# Side-chain requirements of a minibinder for the PI3K regulatory alpha subunit

An arginine on a helix of the target, the phosphatidylinositol 3-kinase regulatory alpha subunit, faces a row of acidic side chains on a 68-residue minibinder. All structures and binding effects described here are computed predictions, not measurements.

Target sequence: GMNNNMSLQNAEWYWGDISREEVNEKLRDTADGTFLVRDASTKMHGDYTLTLRKGGNNKLIKIFHRDGKYGFSDPLTFSSVVELINHYRNESLAQYNPKLDVKLLYPVSKYQQDQVVKED

Starting binder sequence: QISIEEAYRENEKLKQEAEEKVKSAKTREEFEDLLEYLVERLPLPPNLIFRQMKFEDQLEETFDKIQQ

The predicted pose of the binder on its target:
């Protein structure tokens, strides 16, 4: 509802309707664990896509929404995208794929340019 | 269409399509377009997502080898 939308709209890492080219620009040469969330490009759903830097590549992970819950896999247990993302700030995504043994460490902030960690 | 069996069939169709299209991807951007297409068309959360993410890693390995 409106409270969920306002919470998400305030999240620094939520960029809304930006293109994959813009995402690629923002994540170029960033450290593993750099991430942002955007609207899914299909526009036919209210779904979101998490993009996460890992191993020098951008990993795309669909955020499913069903019956008022959010998550990457069944059962969907989070009450909002913000709760889902905050959980994985502190827990690795390795349960979904061993090659995603990384936390959501470094949000790409739409409010300032300070927290993107570059790899040399 | 929503059944688990139909979801498996749809996912297999997407995988076959991706295996053909990755051979034609000439740039990293084209490969990333293919991955986005697949991810956004996943038919169900998420038992398939473990297999799908493993498949995506294999596609990337194939793409990287073709580019050598």
């Amino acid at each position: 509802g409106m409270n969920n939308n306002m919470s998400l709209q305030n999240a620094e890492w939520y960029w809304g309707d930006i293109s994959r080219e813009e995402v690629n620009e923002k994540l170029r040469d960033t450290a593993d664990g750099t991430f942002l969330v955007r609207d899914a490009s299909t526009k036919m759903h209210g779904d979101y896509t998490l993009t996460l830097r890992k191993g020098g590549n951008n990993k795309l992970i669909k955020i499913f929404h069903r019956d008022g819950k959010y998550g990457f896999s069944d059962p969907l247990t989070f009450s909002s995208v913000v709760e889902l993302i905050n959980h994985y700030r502190n827990e690795s995504l390795a349960q979904y794929n061993p090659k995603l043994d990384v936390k959501l460490l470094y949000p790409v902030s739409k409010y300032q340019q300070d927290q993107v960690v570059k790899e040399d | 269409q929503i059944s688990i069996e139909e979801a498996y069939r749809e996912n297999e169709k997407l995988k076959q399509e991706a295996e053909e299209k990755v051979k034609s991807a000439k740039t990293r951007e084209e490969f990333e377009d293919l991955l986005e297409y697949l991810v956004e068309r996943l038919p169900l959360p998420p038992n398939l997502i473990f297999r799908q993410m493993k498949f995506e890693d294999q596609l990337e390995e194939t793409f990287d080898k073709i580019q050598q």

That arginine is target Arg20, and it meets the binder's second helix. The following binder loop crosses target Phe64, and the third helix reaches target Ile61 and Leu100. Each step makes substitutions in the binder and compares the variant with the parent sequence, the best design up to that point.

## 1. E40R

Consider E40R, which is predicted to worsen binding. Binder Glu40 lies against target Ala40 and hydrogen-bonds to target Ser41 and, through its backbone, to Lys62. With arginine, the model cannot place the binder reliably. A long cation probably suits neither this polar site nor the nearby target Arg38.

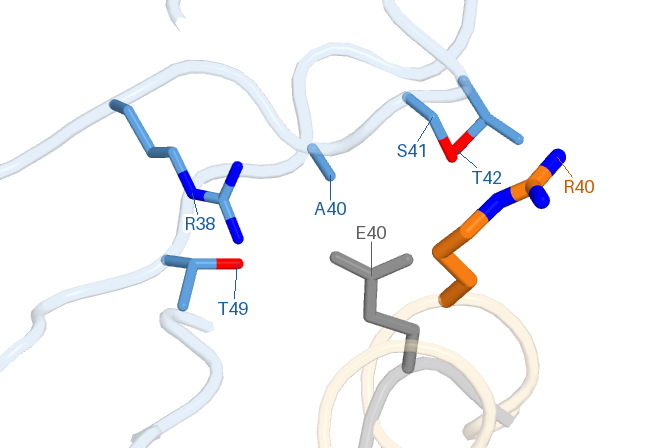
E40R beside target Arg38, Ala40 and Ser41, with the old side chain gray, the new one orange and target residues blue. These views use one predicted model apiece and draw its polar contacts as dashes; the discussion ignores those that don't recur across predictions.

## 2. F50Y

Given F50Y, the model expects essentially unaltered binding. Phe50, in the binder's third helix, only grazes target Tyr96, whereas tyrosine rests against Asn97 and Pro98. The added hydroxyl appears tolerated but brings no clear benefit, so phenylalanine stays.

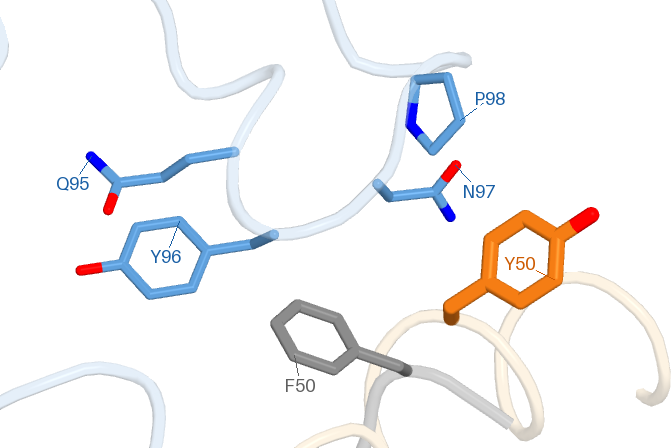
F50Y near target Tyr96, Asn97 and Pro98.

## 3. L44K

For the binder in complex with the target, L44K is a predicted affinity-reducing change. Leu44, in the binder loop, makes only slight contact with target Phe64, yet the lysine variant has no dependable binding mode. A charge may be unwelcome beside this aromatic surface.

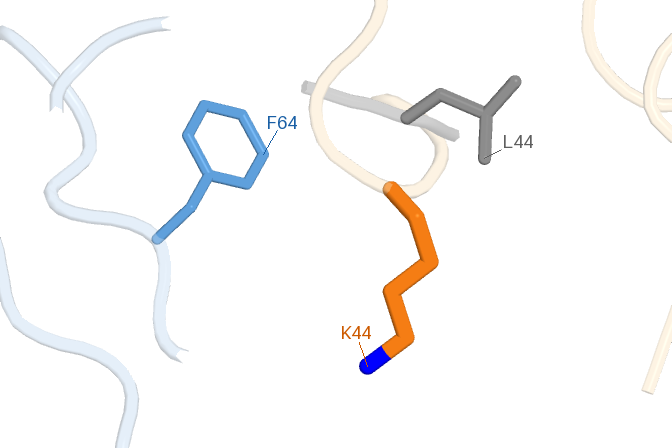
L44K beside target Phe64.

## 4. E32N+E36Q+K54M

With E32N+E36Q+K54M in place, predicted binding falls sharply. Binder Glu32 pairs with target Arg20 and hydrogen-bonds to Asn24, Glu36 pairs with Arg20 and Arg38, and Lys54 has no stable contact. The variant's placement is uncertain. Neutral amides cannot form salt bridges, a plausible cause, although the substitutions are not tested separately.

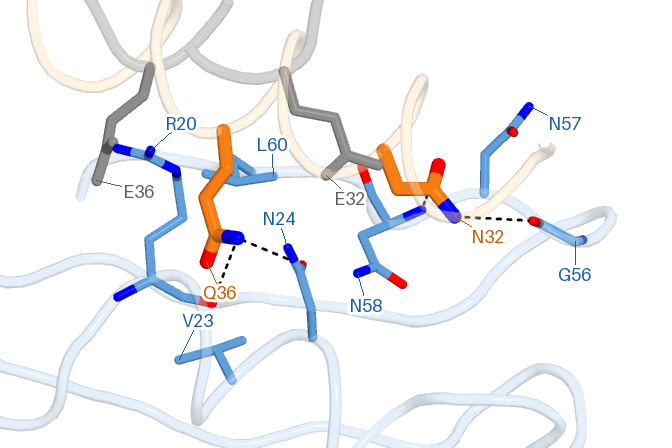
E32N and E36Q near target Arg20, Asn24 and Leu60.

## 5. E36W

Modelling E36W suggests poorer binding to the target. Besides its salt bridges, binder Glu36 lies against target Arg20 and Leu60. Tryptophan leaves no well-defined complex, so a large nonpolar ring seems a poor replacement for a carboxylate that engages the arginines.

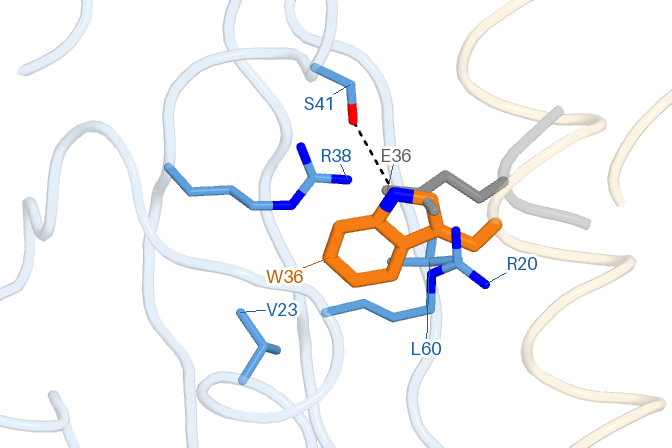
E36W among target Arg20, Arg38 and Leu60.

## 6. L42F

With L42F, the predicted affinity of the binder stays about where it was. Leu42, in the binder loop, contacts target Phe64 and makes a backbone hydrogen bond to Lys62. Phenylalanine holds neither, but binder Leu44 settles on Phe64 and Ile49 on target Ser73, perhaps in compensation. The parent sequence is retained.

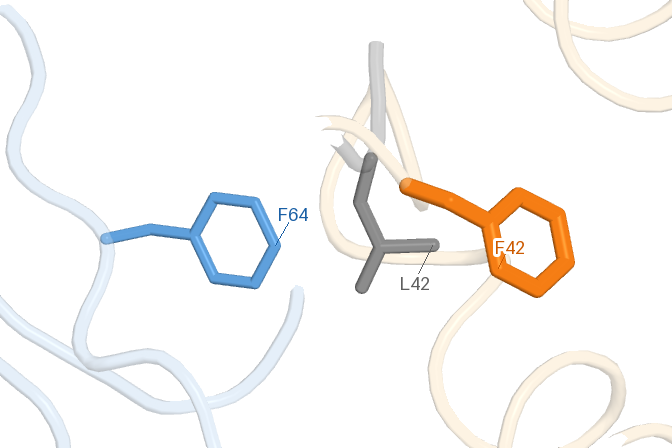
L42F beside target Phe64.

## 7. P43A

Consider P43A, which is predicted to improve binding. Binder Pro43 has no lasting target contact, and alanine merely brushes target Phe64. The larger shifts are elsewhere: binder Leu44 gains Phe64 and Ser73 and Gln1 reaches target Arg66, while Leu42 leaves Phe64 and Pro45 leaves target Leu76. Removing the proline ring may let the loop settle differently. This variant becomes the parent sequence.

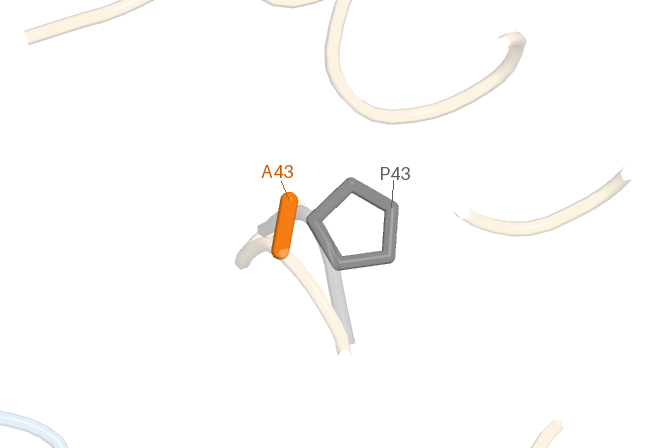
P43A, with no target residue close enough to be drawn.

## 8. V39Y

Given V39Y, the model expects greatly diminished binding. Val39, on the binder's second helix, sits against Leu60 and Lys62 of a target strand. With tyrosine, no credible arrangement emerges, probably because the ring is too large for the space where helix meets strand.

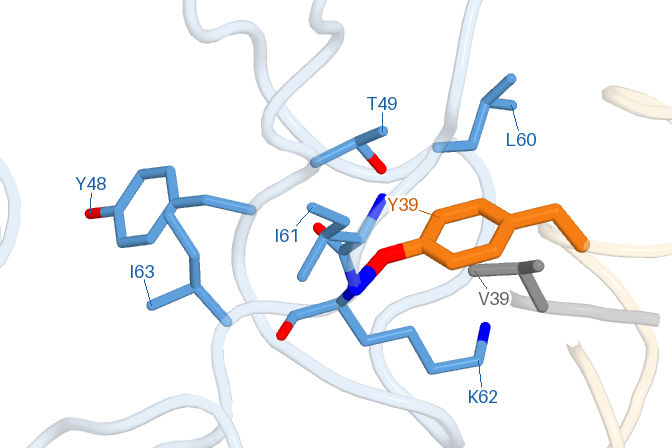
V39Y against target Leu60, Ile61 and Lys62.

## 9. K13R+L44P+L48V

In the modelled complex, K13R+L44P+L48V is a strongly affinity-enhancing change. Binder position 13, in the first helix, has no steady contact before or after. Pro44 gives up the leucine's contacts with target Ser73 and Leu76, keeps Phe64 and Asp74, and adds a main-chain hydrogen bond with Asp74. Position 48 shifts from Phe64 to Ser73, and the backbone of binder Pro46 bonds to Ser73, while Glu40 loses a salt bridge with target Arg38.

A stiffer loop with its backbone aligned to the target could explain the gain, but no single substitution can be credited. All three enter the parent sequence.

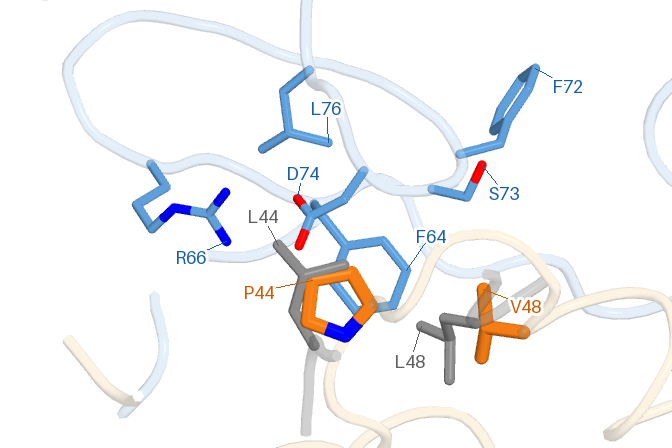
L44P and L48V near target Phe64, Ser73 and Asp74.

## 10. E32I+E36Y+E40S

With E32I+E36Y+E40S in place, predicted binding falls steeply. The binder loses the carboxylates that pair with target Arg20 and Arg38 and the one that bonds to Ser41 and Thr42, and the model finds no convincing complex. The individual effects are unresolved, but the result agrees with steps 1, 4 and 5.

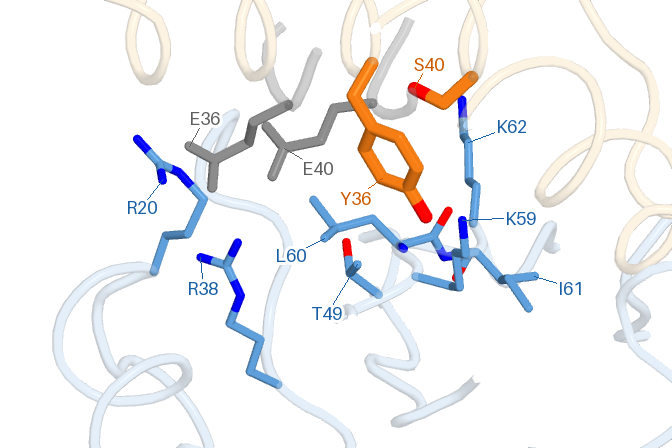
E36Y and E40S near target Arg20, Arg38 and Lys62, with the variant laid onto the earlier design's pose.

## 11. E32Y+P46N+V48L

Modelling E32Y+P46N+V48L suggests much poorer binding. Binder Tyr32 retains only a glancing contact with target Arg20 in place of the salt bridge. Asn46 lacks the proline's backbone bond to target Ser73, and Leu48 loses the valine's contact there. New salt bridges, from binder Glu29 to Arg20 and Glu40 to Arg38, apparently do not compensate. Any of the substitutions could be responsible.

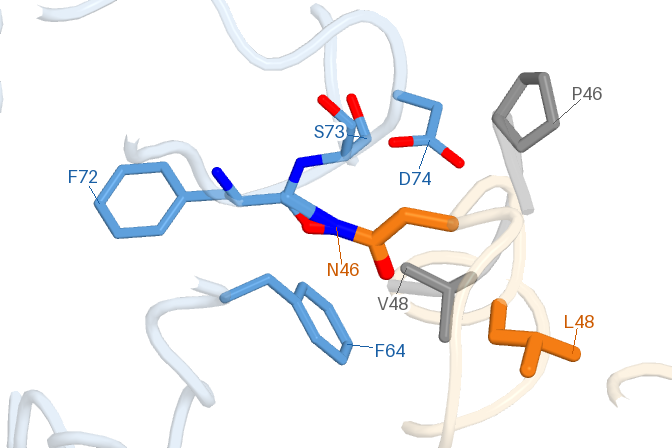
P46N and V48L near target Ser73 and Asp74.

## 12. F50N

With F50N, the predicted affinity of the binder falls markedly. Binder Phe50 now shares a main-chain hydrogen bond with target Tyr96, and the asparagine variant cannot be positioned with confidence. Since asparagine could make the same bond and tyrosine is tolerated in step 2, the aromatic ring may serve to hold the third helix in place.

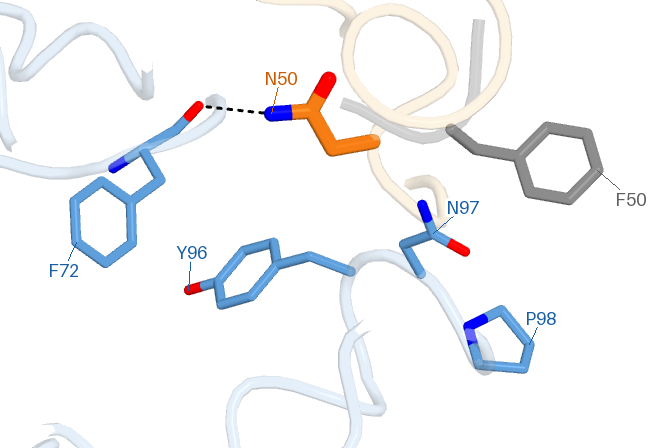
F50N near target Phe72, Tyr96 and Asn97.

## 13. S3T

Consider S3T, which tends to leave predicted binding alone. Neither serine nor the similar threonine engages the target from this position near the binder's N-terminus. Serine is kept.

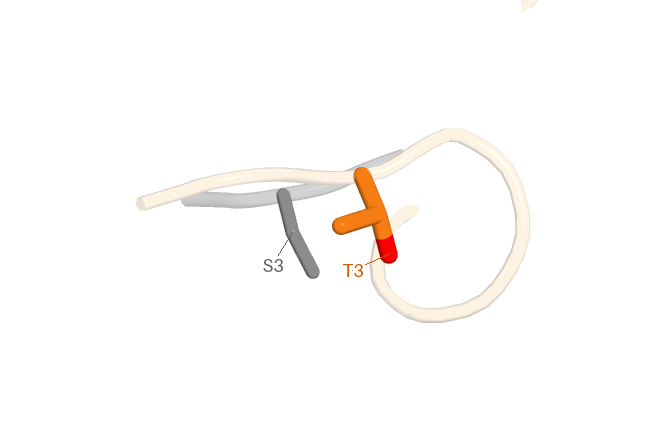
S3T, with no target residue within drawing distance.

## 14. A25L

Given A25L, the model expects severely diminished binding. Position 25, in the loop before the binder's second helix, has no stable target contact in either form. Elsewhere, binder Pro46 loses its bond to target Ser73, while Pro44 gains contact with Ser73 and Phe50 with Asn97. These shifts do not explain so large a loss; leucine may disturb the binder's own fold.

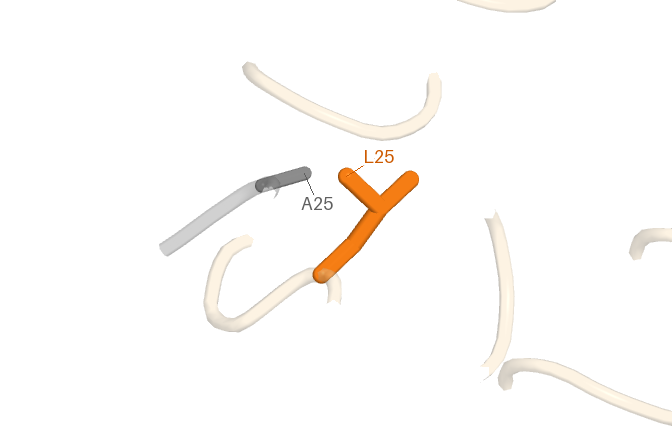
A25L, with no target residue near enough to appear.

## 15. E36L+E40A+R41L

For the bound pair, E36L+E40A+R41L is predicted to be a strongly affinity-reducing change. Nonpolar side chains replace binder Glu36 and Glu40, as well as Arg41, which only skims target Thr42 and Lys62. No reliable complex results. The likely cause is that leucine and alanine offer no polar partner to target Arg20, Arg38 or Ser41, though R41L may contribute.

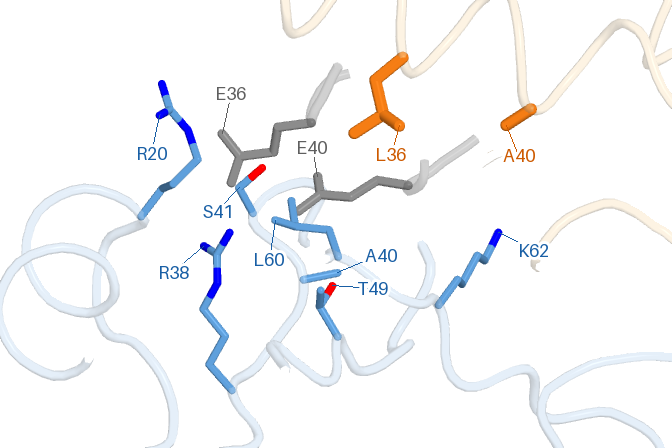
E36L and E40A near target Arg20, Arg38 and Ser41, with the variant superimposed on the earlier design's pose.

## 16. P45T

With P45T in place, predicted binding rises. Binder Pro45 makes only marginal contact with target Ser73 and Asp74, whereas threonine forms a main-chain hydrogen bond with Asp74, possibly using the amide hydrogen that proline lacks. Binder Pro44 and Pro46 lose their bonds to Asp74 and Ser73, but Leu42 and Val48 gain target Phe64, and Val39 gains Ile61. The loop appears to reseat more snugly, and this variant becomes the parent sequence.

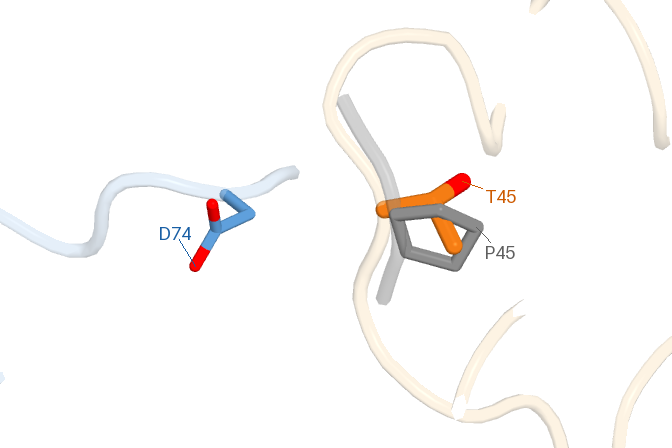
P45T beside target Asp74.

## 17. R41P

Modelling R41P suggests far poorer binding. Binder Arg41 has only light contact with target Thr42 and Lys62, and proline has none that persists. Its neighbours lose more: Val39 leaves target Ile61, and hydrogen bonds from Glu40 to Ser41 and from Leu42 to Lys62 are lost, although Glu32 regains Asn24. Proline probably distorts the end of the second helix.

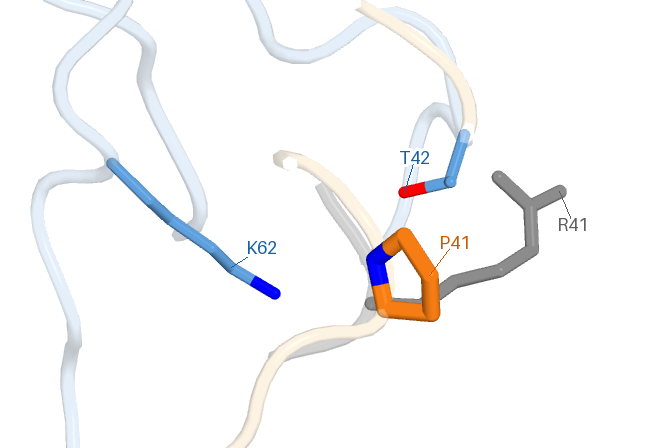
R41P near target Thr42 and Lys62.

## 18. I49L

With I49L, the predicted affinity stays roughly where it was. Binder Ile49 nestles against target Ile61, Phe72 and Tyr96. Leucine keeps Ile61 and Tyr96, loses Phe72 and adds a backbone bond to Asn97, while binder Val39 loses Ile61. This hydrophobic patch seems to accept either isomer, and isoleucine is retained.

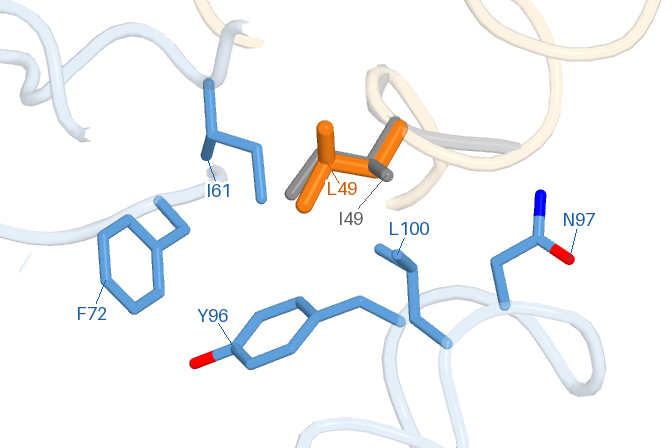
I49L among target Ile61, Phe72, Tyr96 and Asn97.

## What the target wants from a binder

The best design is that of step 16, carrying K13R+P43A+L44P+P45T+L48V. Its interface is modelled with confidence, and it is predicted to bind far better than the starting design.

Final binder sequence: QISIEEAYRENERLKQEAEEKVKSAKTREEFEDLLEYLVERLAPTPNVIFRQMKFEDQLEETFDKIQQ

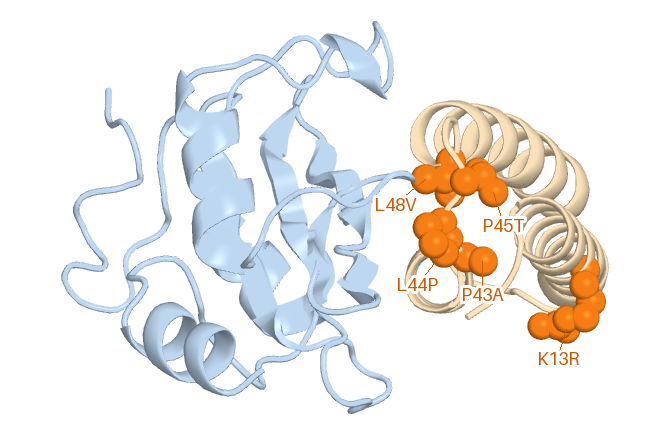
The whole final complex, with the target pale blue, the binder pale orange and side chains that differ from the start as orange spheres.

On the binder's second helix, the predictions favor glutamate at 36, facing target Arg20 and Arg38, and at 40, bonding to Ser41. Glu32 and Asp33 also pair with Arg20, although position 32 is changed only in combination and 33 is untested. Position 39 suits a compact hydrophobic residue against target Leu60, Ile61 and Lys62.

In the binder loop, they favor Ala43, Pro44 and Thr45, an arrangement that puts Leu42, Pro44 and Val48 on target Phe64 and lets the backbone bond to Lys62 and Asp74. In the third helix, they favor an aliphatic residue at 49 and an aromatic one at 50. Binder Met53 against target Leu100 and Asp57 paired with Lys99 extend the interface, but neither is varied.

The predictions argue against removing the second helix's interface glutamates, and against a bulky ring at 39, proline at 41, lysine at 44, asparagine at 50 and leucine at 25, even though that last position makes no steady contact with the target.